Biochemist: The target is the bacterial flagellar protein FliJ: MAPKFSLQTVLDVRHSKVEALEIEMGKLQLAQQEKIALEETLQRLKFNLFDQLQDQMVGDMDLVLIEQLRGNIDQVEEGIQITRQVIEELGKRIEAKRRELVAARQDEETLDILKRKEQDRFAAEMRRKENNLQDDLYISRIYRMRNQSV

The starting nanobody, numbered sequentially, is: QVQLVESGGGLVQAGGSLRLSCAASGFTFSDSLMGWYRQAPGKEREFVAAIYVIFGFTYYADSVKGRFTISRDNAKNTVYLQMNSLKPEDTAVYYCAVKRLPKTPGRRGKKYWGQGTQVTVSS

Structural biologist: All structures and outcomes here are computed predictions, with no assay behind them.

Biochemist: How does the first round, Y59I+P102K, fare?

Structural biologist: The binder's Y59, in CDR2, rests against the target's L65, Q68 and L69 and hydrogen-bonds to N72, while P102 in CDR3 grazes R44 and N48. The pair ranks worse than the start, which remains our template. No reliable pose emerges, so lost ring packing and a lysine near R44 are only possible explanations.

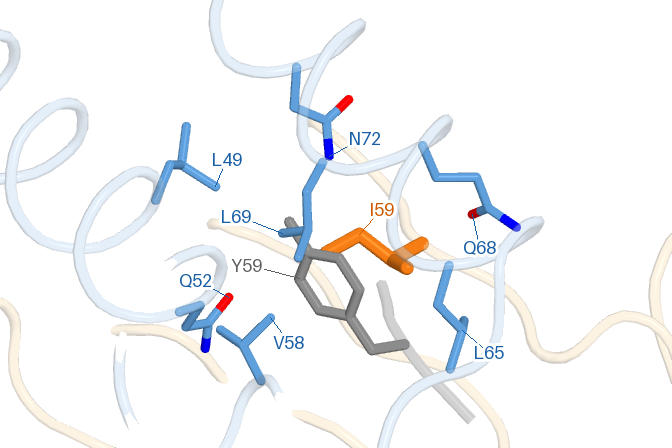
Y59I near target L65, Q68, L69 and N72, with the old side chain gray, the new one orange and target residues blue. Dashes in these pictures mark polar contacts in a single prediction; the text follows the consensus of the predictions, so the two can differ.

Biochemist: What about D31L+I54S?

Structural biologist: D31 in CDR1 forms a salt bridge with the target's R44 and a hydrogen bond to T41, which CDR2's I54 also touches. These changes are expected to reduce affinity. The binding mode is uncertain; losing either the charge pair or the nonpolar contact could be responsible.

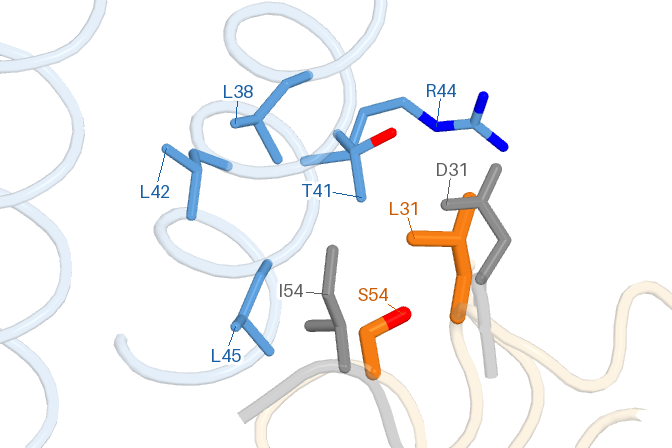
D31L+I54S beside target L38, T41, L42, R44 and L45.

Biochemist: And Y52N+Y59M?

Structural biologist: Y52 in CDR2 lies against the target's L45, N48, L49 and Q52, hydrogen-bonding to Q52; Y59 covers L65, Q68 and L69. The variant underperforms in silico and cannot be placed confidently. Removing both rings probably leaves those leucines poorly covered.

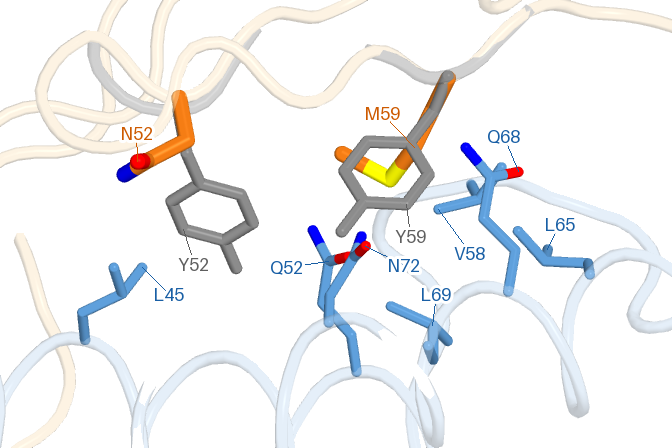
Y52N+Y59M laid onto the template's pose, near target L45, Q52, L65 and L69.

Biochemist: What happens with Y59T+P105F?

Structural biologist: Y59 has those same partners, and P105 in CDR3 sits against the target's F47. Together the changes are predicted to diminish binding. No dependable pose shows why, though threonine has less reach than tyrosine and replacing proline may loosen the loop.

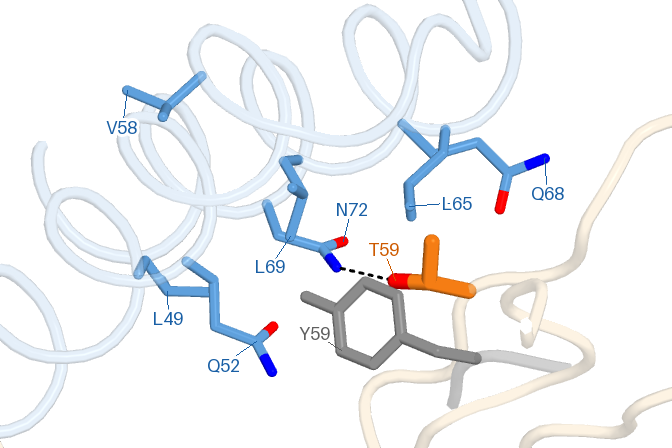
Y59T near target L65, Q68, L69 and N72.

Biochemist: How about F57M alone?

Structural biologist: F57 in CDR2 contacts the target's L49, N72, Q75 and V76. Methionine ranks worse, leaving the template unchanged. Its placement is unresolved, but I infer that a flexible hydrophobic chain cannot replace the broad, flat ring here.

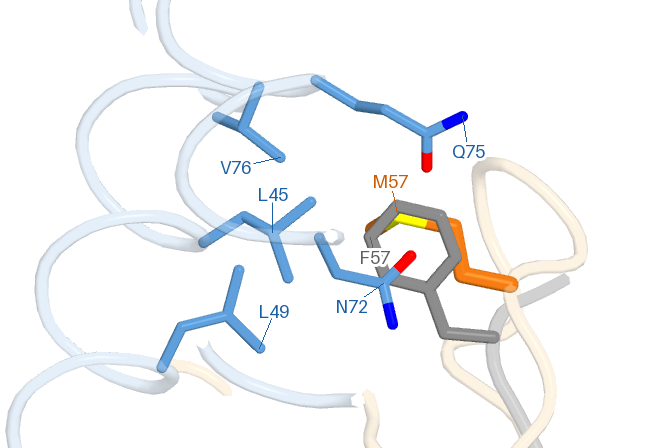
F57M among target L45, L49, N72, Q75 and V76.

Biochemist: And I54V?

Structural biologist: I54 leans on the target's T41. This change is expected to enhance affinity and enters the template. V54 touches L42 and L45 as well as T41, and the binder's F57 gains L45. Shedding one carbon may let CDR2 settle closer to the helix while staying nonpolar.

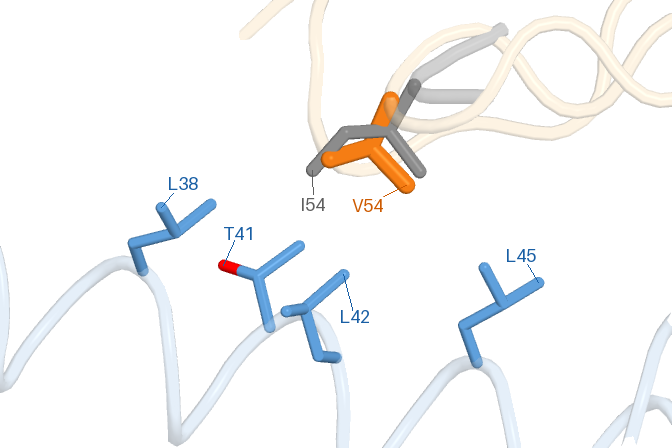
I54V beside target L38, T41, L42 and L45.

Biochemist: What does S30D do?

Structural biologist: S30 in CDR1 only brushes the target's T41. Aspartate underperforms the I54V template in silico. With no trustworthy pose, contacts cannot explain this, though another negative charge beside the binder's D31 may be unwelcome.

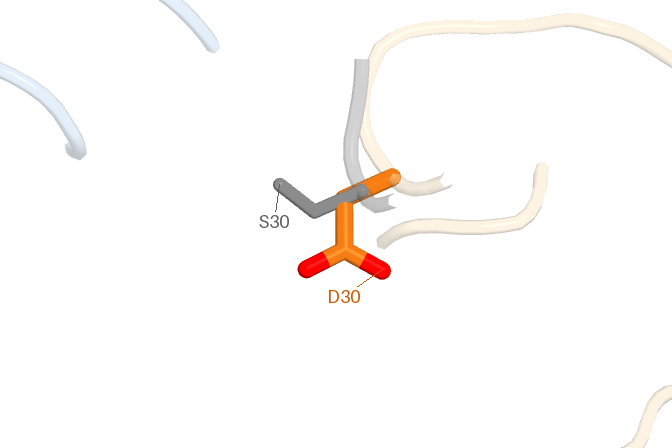
S30D, with no target residue close enough to be drawn.

Biochemist: Next is K103Y+G106D.

Structural biologist: Both are in CDR3, where K103 lies along the target's R44 and G106 skims D51. The pair is predicted to diminish binding, and its geometry is uncertain. Aspartate could repel D51 or restrict the loop, but the tyrosine's effect cannot be separated out.

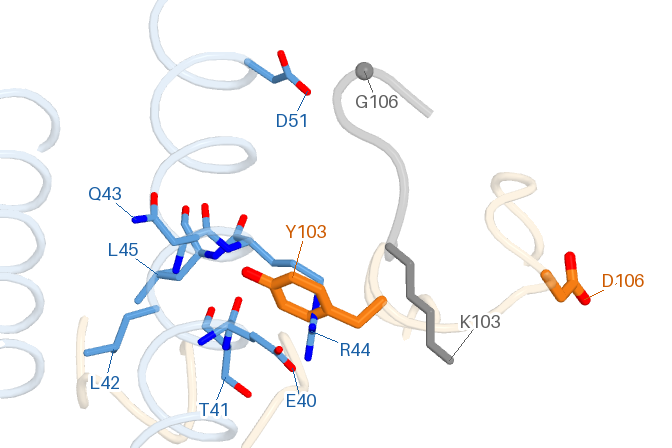
K103Y+G106D laid onto the template's pose, near target R44 and D51.

Biochemist: What about Y52S+Y59Q?

Structural biologist: Between them, these tyrosines cover the target's L45, N48, L49, L65, Q68 and L69 and hydrogen-bond to Q52 and N72. The variant ranks far worse, without a convincing pose. Serine and glutamine can still hydrogen-bond, but presumably cannot replace the rings' nonpolar surface.

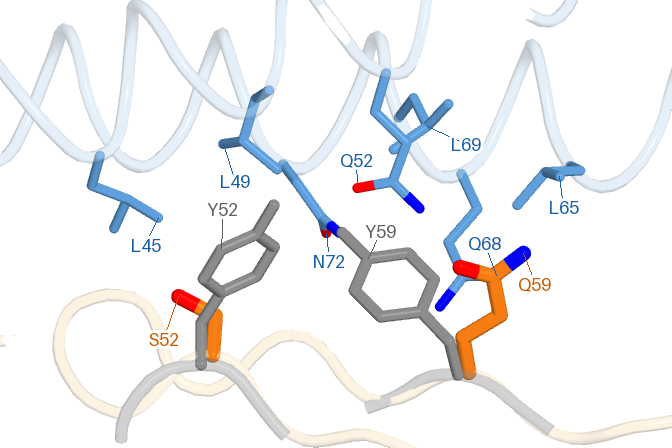
Y52S+Y59Q laid onto the template's pose, near target L45, L49, Q52, L65 and L69.

Biochemist: And F57Y+Y59H?

Structural biologist: F57 now touches the target's L45, L49, N72, Q75 and V76, with Y59 alongside on L65, Q68 and L69. These changes are expected to reduce affinity sharply. The complex is poorly defined, but both new rings are more polar, which may suit this leucine-rich surface badly.

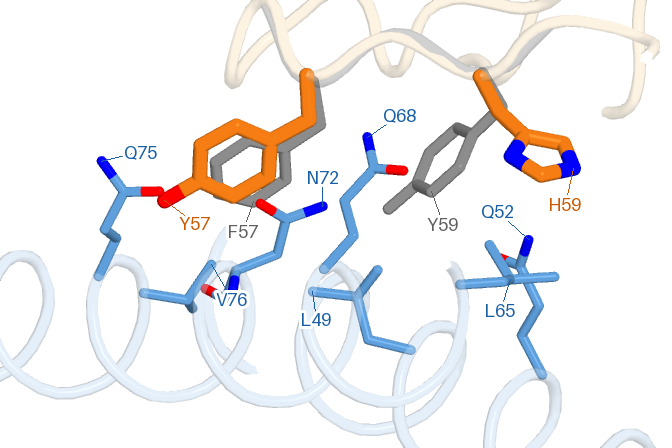
F57Y+Y59H laid onto the template's pose, near target L49, L65, N72 and V76.

Biochemist: How does F55M fare?

Structural biologist: F55 in CDR2 meets the target's L42, L45, Q75 and V76. Methionine outperforms it in silico and joins I54V in the template. M55 keeps L42, L45 and V76, dropping Q75, while CDR3's L101 picks up R44. A flexible chain may fit among these branched residues more comfortably than a ring, although the contacts alone hardly explain the gain.

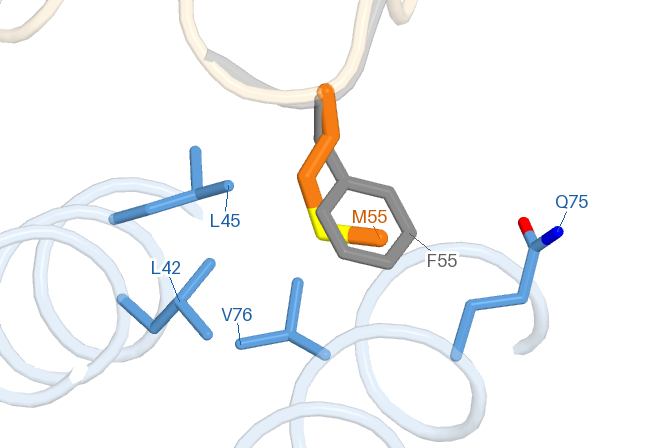
F55M among target L42, L45, Q75 and V76.

Biochemist: What of L33V+R108N?

Structural biologist: L33 in CDR1 has no lasting target contact, whereas R108 in CDR3 forms a salt bridge with the target's D55. The pair is predicted to diminish binding greatly. Neither new residue engages the target consistently. The lost bridge may matter, but so may a change in how position 33 supports the loops.

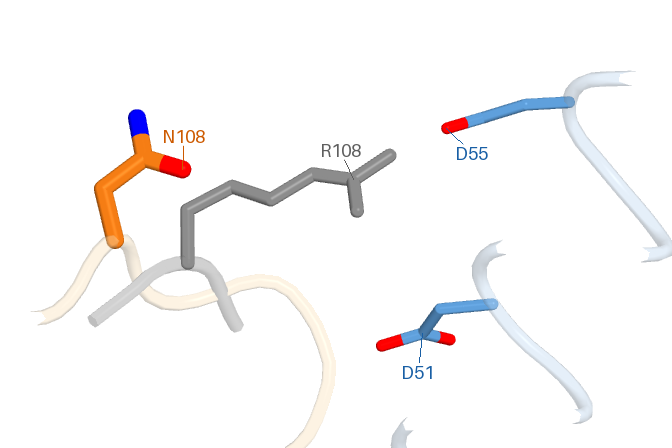
R108N near target D51 and D55.

Biochemist: And S30R+R108I?

Structural biologist: S30 has just its glancing contact with the target's T41, and R108 its bridge to D55. This variant ranks about the same, so the template stays. R30 forms a salt bridge with the target's E34 and touches L38, while I108 finds no steady partner. The binder's D31 regains a hydrogen bond to T41, and its framework D62 loses a close approach to the target's own D62. These shifts may offset the lost bridge, which is apparently dispensable in this combination.

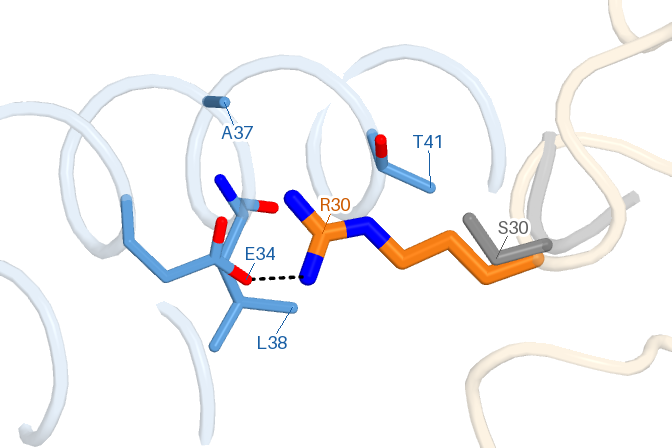
S30R beside target E34, A37, L38 and T41.

Biochemist: What happens with Y59F+P102G?

Structural biologist: Y59 still covers the target's L65, Q68 and L69 and hydrogen-bonds to N72; P102 lightly touches R44 and N48. The pair is predicted to boost binding and is carried forward. F59 loses the hydrogen bond, keeps the packing and adds Q52, while G102 grazes R44, F47 and N48. The ring seems to matter more than its hydroxyl, and glycine may relax CDR3, but neither change can take the credit alone.

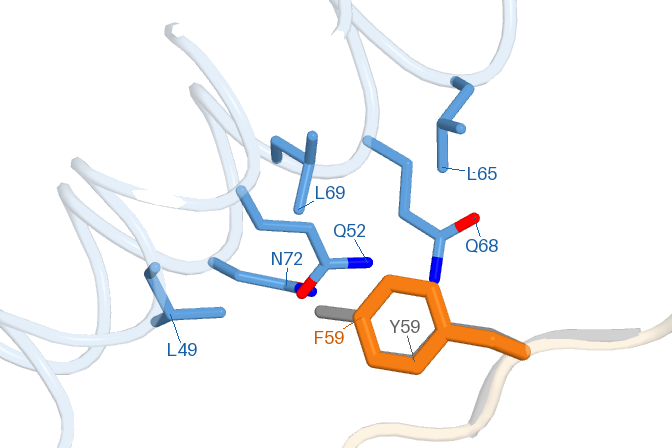
Y59F near target L49, Q52, L65, Q68, L69 and N72.

Biochemist: And F57P?

Structural biologist: F57 still spans the target's L45, L49, N72, Q75 and V76. Proline ranks far worse than the template and yields no credible pose. It probably removes much of that packing and may distort the CDR2 backbone.

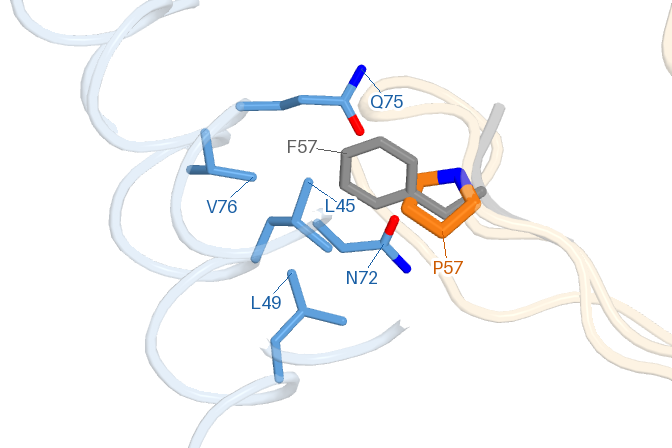
F57P laid onto the template's pose, near target L45, L49, N72, Q75 and V76.

Biochemist: Which design is best overall?

Structural biologist: The one carrying I54V+F55M+Y59F+P102G. It ranks far better than the start, with moderate confidence in its predicted interface.

Its sequence is: QVQLVESGGGLVQAGGSLRLSCAASGFTFSDSLMGWYRQAPGKEREFVAAIYVVMGFTFYADSVKGRFTISRDNAKNTVYLQMNSLKPEDTAVYYCAVKRLGKTPGRRGKKYWGQGTQVTVSS

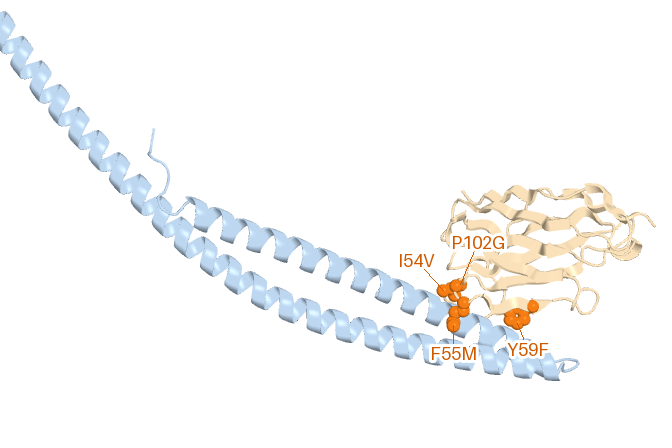
The whole final complex, with the target pale blue, the binder pale orange and side chains that differ from the start as orange spheres.

Biochemist: So what does this target want from a binder?

Structural biologist: The predictions favor a largely hydrophobic CDR2 laid across its helices. That means compact valine at binder position 54 against the target's T41, L42 and L45, flexible methionine at 55 against L42, L45 and V76, and phenylalanine at 57 reaching from L45 and L49 to V76. A nonpolar ring at 59 covers L65 and L69, and Y52 combines leucine packing with a hydrogen bond to Q52, though changes at those two positions only come in pairs.

Around that core, the model pairs the binder's D31 with the target's R44 and R107, now in place of R108, with D55. The backbones of T58 and G106 hydrogen-bond to Q68 and D51, L101 lies against R44, L45 and N48, and P105 meets F47.

The predictions argue against methionine or proline at 57 and aspartate at 30. Less certainly, since the evidence comes from paired changes, they discourage small or more polar replacements for the CDR2 rings, serine at 54, removing the charge at 31 and placing an acid beside the target's D51.